# Nanobody recognition of a bacterial nuclease subunit

The target is subunit A of a bacterial ATP-dependent nuclease, possibly a single domain of it.

Target sequence: MRGILDGYLLYKDRIVLFDYKTDRYDDPSQLIDRYRGQLALYGEALSRAYSIENIEKYLILLGKDEVQVVKV

Starting nanobody, numbered sequentially along the chain: QVQLVESGGGLVQAGGSLRLSCTASGRTENIKAMAWFRQAPGKERDRVSAIFISNDITWYHDSVKGRFTISRDNAKNTVYLQMNSLKPEDTAVYYCAAYEKVGNTPILRIAYWGQGTQVTVSS

Every structure described here, and every gain, loss or lack of change in binding, is computed rather than measured.

## Contacts along the target's strands

Round 1 makes two substitutions in the starting design, the first template: W59Y and L108F. Trp59 in CDR2 lies against the target's Tyr20 and Leu62 and forms a backbone hydrogen bond to Tyr20. Leu108 in CDR3 pairs its backbone with the target's Val67 and touches Val69. Together, the substitutions are expected to leave binding as is, so the template stays. Tyr59 reproduces the tryptophan's contacts, while Phe108 keeps those of the leucine and also rests on Val67. Both sites seem to accept another large, largely nonpolar side chain.

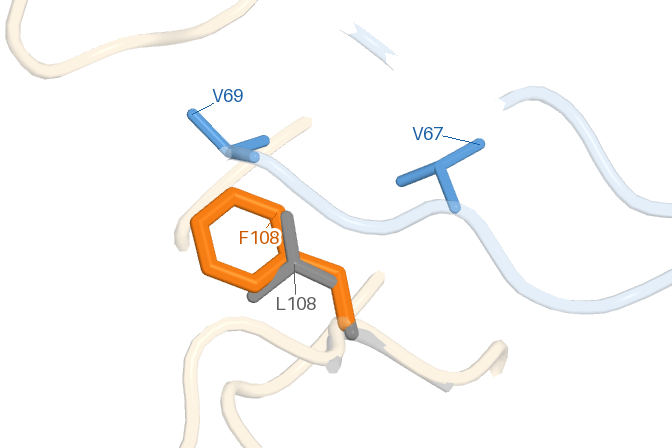
L108F beside target Val67 and Val69, with the old side chain in gray, the new one in orange and target residues in blue. Throughout, dashed lines are the polar contacts of just the one model drawn; the text goes by what most predictions agree on, which may be fewer bonds.

Round 2 tests P106N. Pro106 in CDR3 rests on the target's Gln68 and shares a backbone hydrogen bond with Val69. The variant complex is predicted to be about as tight as the template's, and the substitution is not kept. Asn106 preserves both interactions, adds contact with Val69 and hydrogen-bonds to its backbone through the side chain. An amide must shed water to form such a bond, which may offset the gain.

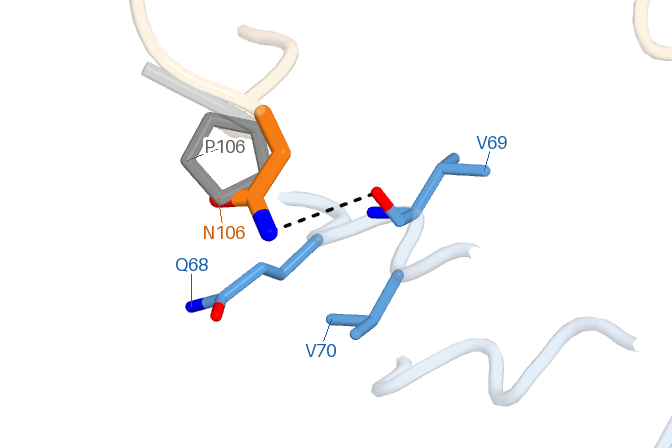
P106N with target Gln68, Val69 and Val70.

Round 3 replaces the same proline with serine, P106S. Predicted affinity is essentially unaltered, and the template stands. Ser106 hydrogen-bonds to the target's Gln68 where the ring had leaned on it, and the backbone bond to Val69 persists. That main-chain bond, common to all three residues, probably matters more than the proline ring.

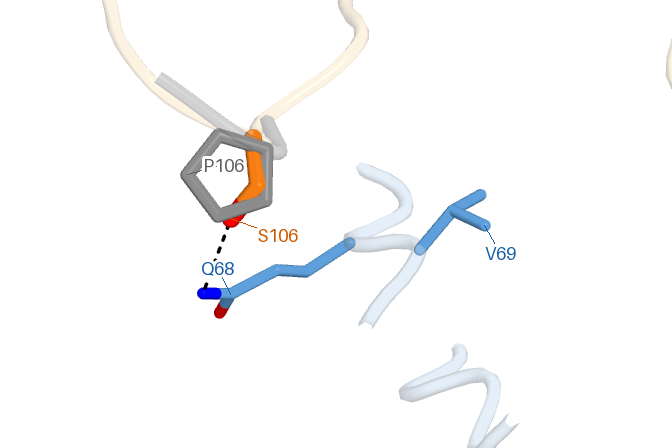
P106S with target Gln68 and Val69.

Round 4 combines F52Q, W59I and P106M. Phe52 in CDR2 covers the target's Ile60, Val67 and Val69, Trp59 covers Tyr20 and Leu62, and Pro106 meets Gln68 and Val69. The binder bearing these substitutions is predicted to engage the target far less tightly than the template does, and is dropped. No reliable binding arrangement emerges. Losing both aromatic rings from a hydrophobic surface is a plausible cause, though the individual effects cannot be separated.

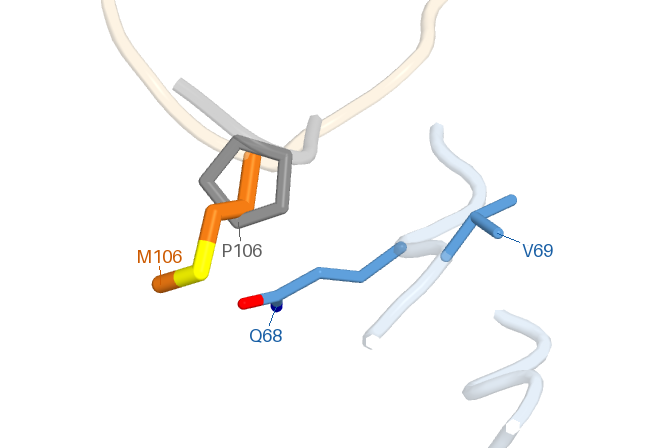
P106M near target Gln68 and Val69, with the variant superimposed on the template's pose.

## Side chains of CDR2 and CDR3

Round 5 introduces I57Y in CDR2, where Ile57 nestles among the target's Val16, Phe18, Tyr20 and Tyr58. The substitution is expected to weaken binding and is not adopted. The variant cannot be placed on the target with confidence. A long, rigid phenol may simply be too bulky for a patch already lined with aromatic rings.

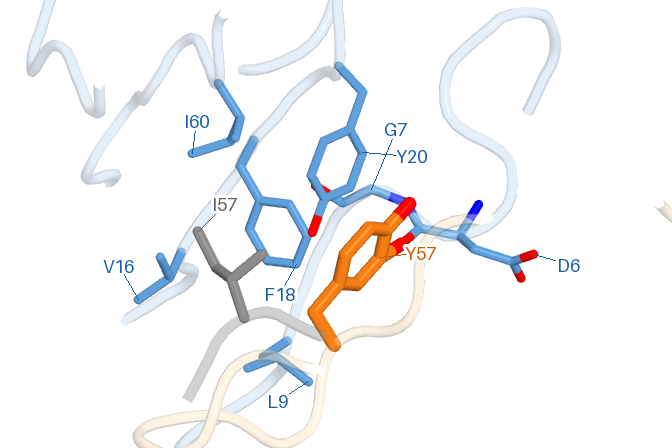
I57Y among target residues including Leu9, Val16, Phe18 and Tyr20.

Round 6 tests I107V in CDR3, where Ile107 lies across the target's Glu66 and Gln68. The modelled complex is about as tight as the template's, so isoleucine stays. Val107 touches the same residues. Both side chains are β-branched and suit an extended backbone, and the extra carbon of isoleucine appears dispensable.

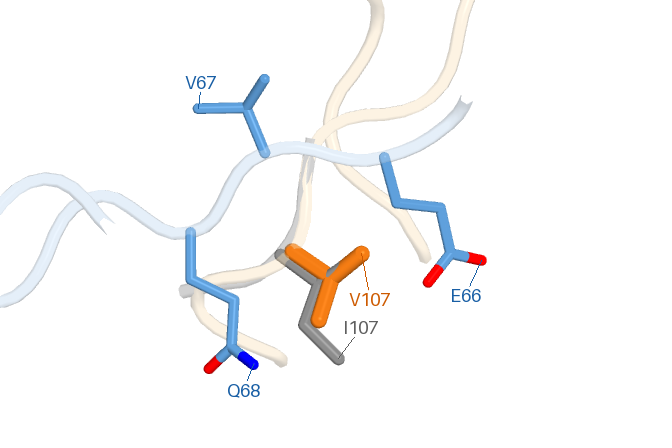
I107V over target Glu66, Val67 and Gln68.

Round 7 makes F52L alone, replacing the ring that spans the target's Ile60, Val67 and Val69. Computed affinity is little changed, and the template is retained. Leu52 reaches only Val69, but the binder's Leu108 now touches Val67. A smaller hydrophobic residue seems tolerable here, perhaps because its neighbor covers part of the vacated surface.

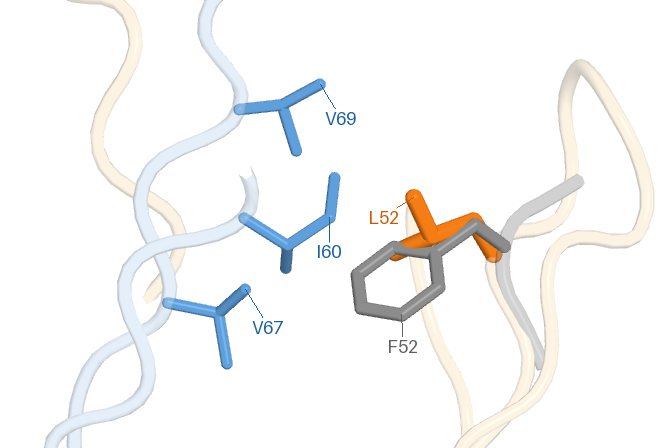
F52L facing target Ile60, Val67 and Val69.

Round 8 alters CDR3 with Y99R, I107H and R109K. Tyr99 rests on the target's Val67, Ile107 spans Glu66 and Gln68, and Arg109 forms a salt bridge with Glu66. This binder is predicted to hold the target much less tightly than the template does, and is set aside. It has no dependable pose. Placing a charge beside Val67, making position 107 polar and altering the reach of the salt bridge could each contribute.

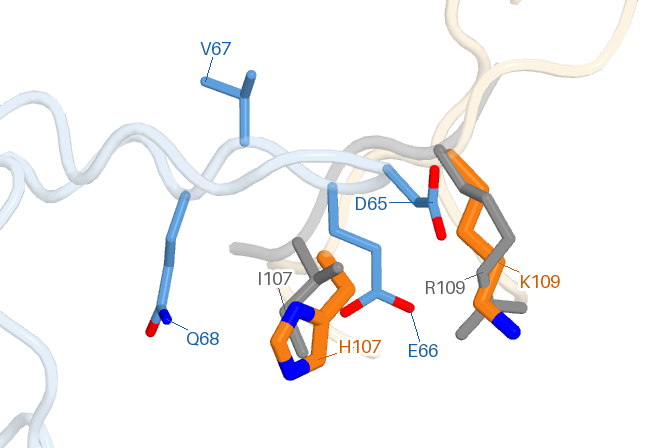
I107H and R109K near target Asp65 through Gln68, with the variant superimposed on the template's pose.

Round 9 tests N55S in CDR2, where Asn55 touches the target's Tyr58. The substitution is expected to make no real difference to binding and is not carried forward. Ser55 keeps the contact, suggesting that either small polar residue will serve.

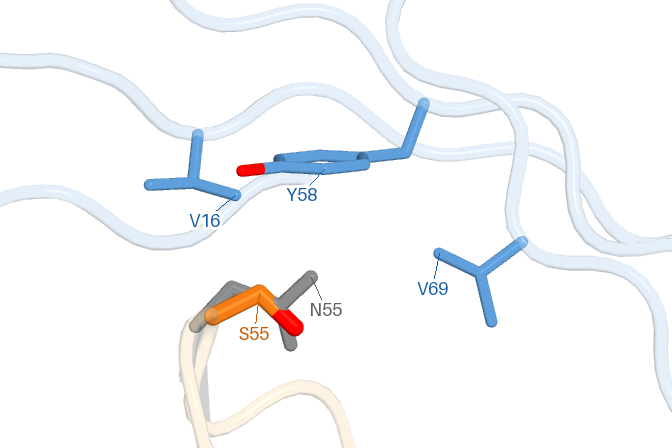
N55S with target Val16, Tyr58 and Val69.

## Around Val67 and Gln68

Round 10 introduces A33L in CDR1, where Ala33 makes no consistent contact with the target. The variant is predicted to form a tighter complex and becomes the template. Leu33 reaches the target's Val67, and the binder shifts its pose. Phe52 leaves Val67 and Asn55 leaves Tyr58, while framework Arg47 exchanges its hydrogen bond to the target's Gly63 backbone for bonds to the backbone of Leu62, Lys64 and Asp65. The likely benefit is a hydrophobic gap filled, together with a firmer hold on that loop.

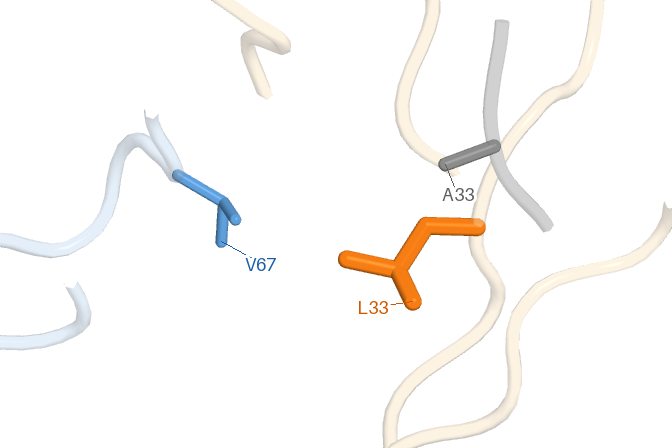
A33L beside target Val67.

Round 11 combines K32Q, K101R and P106G. Neither Lys32 in CDR1 nor Lys101 in CDR3 contacts the target steadily, and Pro106 now offers only its backbone bond to Val69. Predicted affinity is compromised, so the A33L template stays. Gly106 keeps that bond, and Gln32 and Arg101 remain out of steady contact. The pose moves, however: the binder's Arg47 loses its bonds to the Leu62 and Asp65 backbone while regaining Gly63, and Tyr99 loses a bond to the Asp65 backbone. The effect seems indirect and cannot be assigned to one substitution.

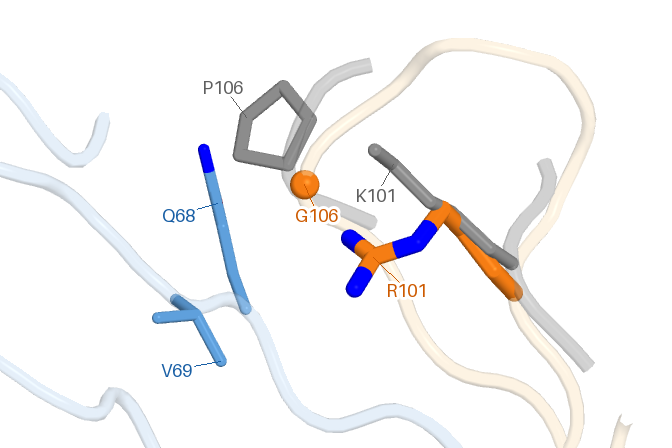
P106G and K101R, shown with target Gln68 and Val69.

Round 12 tests I107F, replacing the isoleucine that spans the target's Glu66 and Gln68. The binder bearing it is predicted to engage the target far less tightly than the template does, and is discarded. No trustworthy pose is found. Since valine is tolerated, this position probably prefers a compact, branched side chain to a ring.

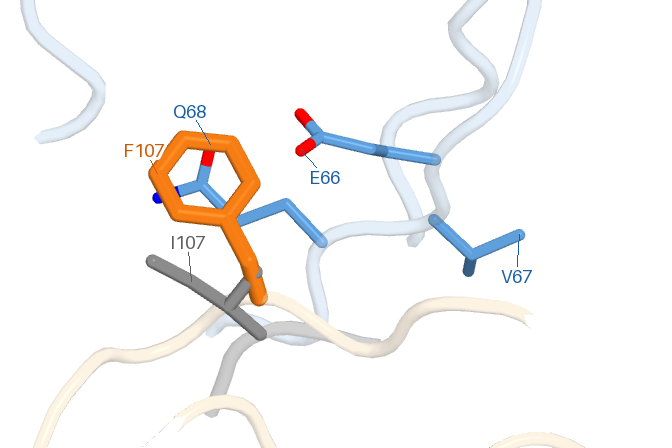
I107F over target Glu66, Val67 and Gln68.

Round 13 pairs L33D with F52L. In the template, Leu33 touches the target's Val67, and Phe52 touches Ile60 and Val69. The pair is expected to weaken binding greatly and is not kept. The variant finds no convincing placement. Aspartate is the likelier cause, since burying a carboxylate against valine is costly and F52L alone is neutral in round 7, although on a different template.

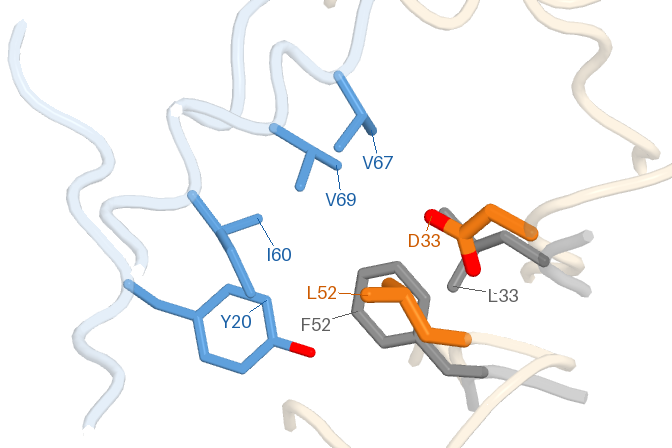
F52L and L33D with target Tyr20, Ile60, Val67 and Val69.

## The Phe18 patch and the Val69 backbone

Round 14 combines D56N, I57P and P106G. Asp56 in CDR2 has no stable target contact, Ile57 now sits against the target's Leu9 and Phe18, and Pro106 pairs its backbone with Val69. The resulting complex is predicted to be tighter, and all three substitutions enter the template. Asn56 stays out of steady contact, Pro57 touches only Phe18, and Gly106 keeps the backbone bond. These contacts do not explain the gain. Proline might stiffen CDR2, or removing a charge might help, but neither change is tested alone.

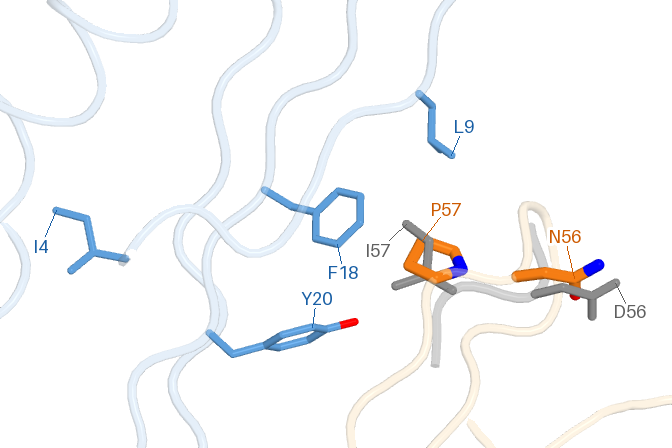
I57P and D56N near target Ile4, Leu9, Phe18 and Tyr20.

Round 15 makes P57L and I107Y. Pro57 rests on the target's Phe18, and Ile107 on Glu66 and Gln68. Computed affinity is reduced, leaving the template in place. Leu57 reaches Phe18 and Tyr20, and Tyr107 keeps the isoleucine's partners. The binder's Phe37 and Ile110 gain contact with Asp65, but Arg109 loses its salt bridge to Glu66 and Trp59 loses touch with Thr22. A ring at 107 may again be unwelcome, though Leu57 could share the responsibility.

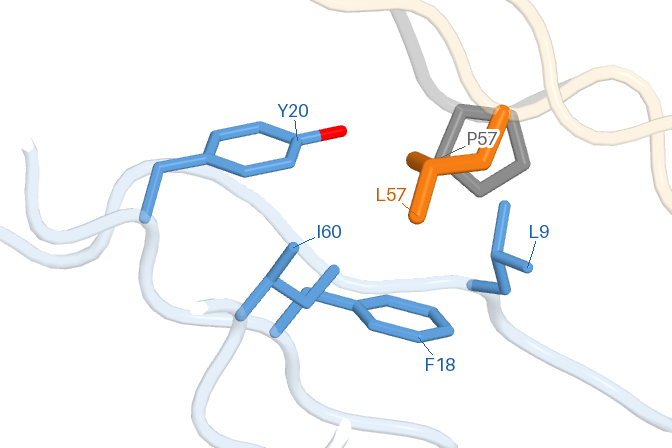
P57L with target Leu9, Phe18, Tyr20 and Ile60.

Round 16 combines K32Q with N56D and P57I, which restore the original CDR2. Of the outgoing residues, only Pro57 contacts the target steadily, at Phe18. This binder is predicted to engage the target far less tightly than the template does, and is dropped. Ile57 spreads over the target's Leu9, Val16, Phe18, Tyr58 and Ile60, Asp56 grazes Leu9 and Tyr11, and Gln32 has no steady partner. Meanwhile the binder's Arg47 loses its bonds to the Leu62 and Asp65 backbone and returns to Gly63. As in round 11, which also includes K32Q, a loosened hold on this loop may contribute.

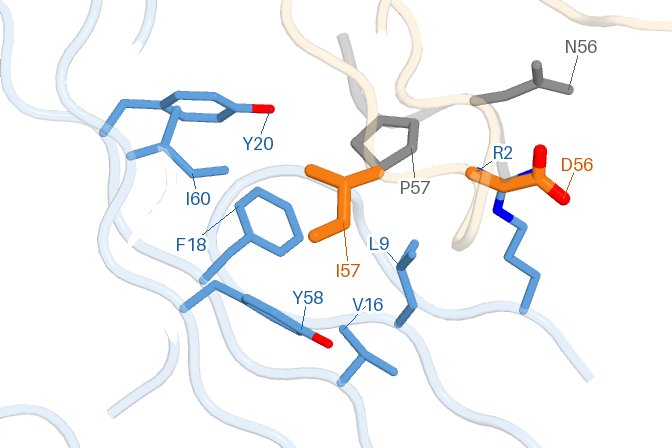
P57I and N56D among target residues including Leu9, Val16, Phe18, Tyr58 and Ile60.

Round 17 pairs P57V with T105V. Pro57 lies on the target's Phe18, while Thr105 in CDR3 only brushes Gln68. The pair is expected to weaken binding sharply, and the template is unchanged. Val57 touches Leu9, Phe18 and Tyr20, Val105 makes no lasting contact, and the binder's Arg47 no longer rests against Asp65. These modest changes do not account for so large a loss, but broader hydrophobic contact at 57 again fails to accompany a gain.

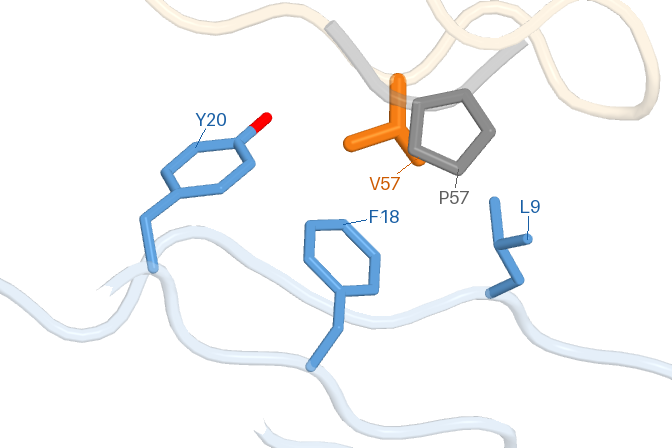
P57V with target Leu9, Phe18 and Tyr20.

Round 18 makes P57S and G106N, replacing the proline on the target's Phe18 and the glycine paired with Val69. The variant complex is predicted to be tighter than the template's, and both substitutions are kept. Ser57 retains Phe18 and hydrogen-bonds to Tyr20. Asn106 keeps the backbone pairing, rests on Val69 and adds a side-chain bond to its backbone. The binder's Phe52 gains contact with Phe18 and Tyr20, although Thr58 loses its backbone bond to Tyr20. The new polar contacts plausibly help, but neither substitution can be credited alone, and asparagine at 106 is neutral in round 2.

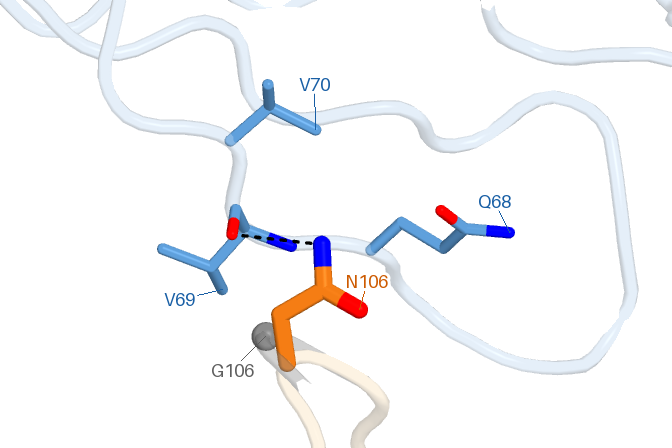
G106N with target Gln68, Val69 and Val70.

## The interface as a whole

The round 18 design is the best overall. It differs from the start by A33L, D56N, I57S and P106N and is predicted to bind far better, with moderate confidence in the modelled interface.

Final sequence: QVQLVESGGGLVQAGGSLRLSCTASGRTENIKLMAWFRQAPGKERDRVSAIFISNNSTWYHDSVKGRFTISRDNAKNTVYLQMNSLKPEDTAVYYCAAYEKVGNTNILRIAYWGQGTQVTVSS

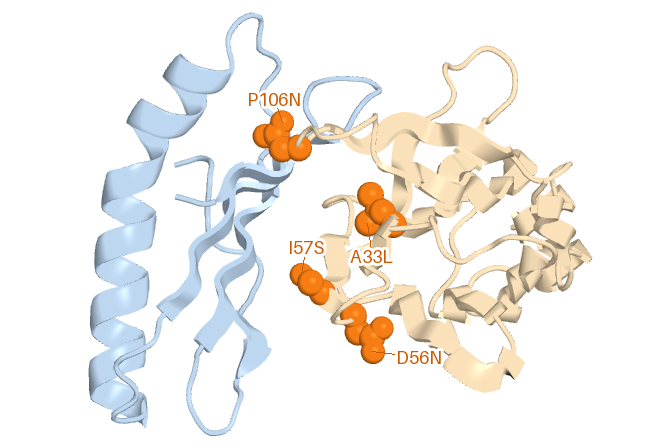
The whole final complex, with the target in pale blue, the binder in pale orange and side chains that differ from the start as orange spheres.

The predictions favor hydrophobic cover for the target's strands. The binder's Leu33, Tyr99 and Leu108 gather around Val67, Phe52 spans Phe18, Tyr20, Ile60 and Val69, and Trp59 lies on Tyr20, Thr22 and Leu62. Leucine at 33 is the only gain traced to a single substitution. On the starting template, leucine is acceptable at 52, as are tyrosine at 59 and phenylalanine at 108 together.

They also favor a framework of polar contacts: backbone pairing of binder positions 106 and 108 with Val69 and Val67, Arg109 bridging to Glu66, and Arg47 bonding to the backbone of the target's Leu62, Lys64 and Asp65. Position 106 accepts several small residues, with asparagine in the best design. Position 107 suits isoleucine or valine, and the gains involving position 57 come with proline or serine, always alongside other substitutions.

The predictions argue against rings at 107 and tyrosine at 57. With less certainty, because the substitutions come in groups, they also disfavor charge beside Val67, removing the aromatic residues at both 52 and 59, and larger aliphatic side chains at 57, even when these touch more of the target.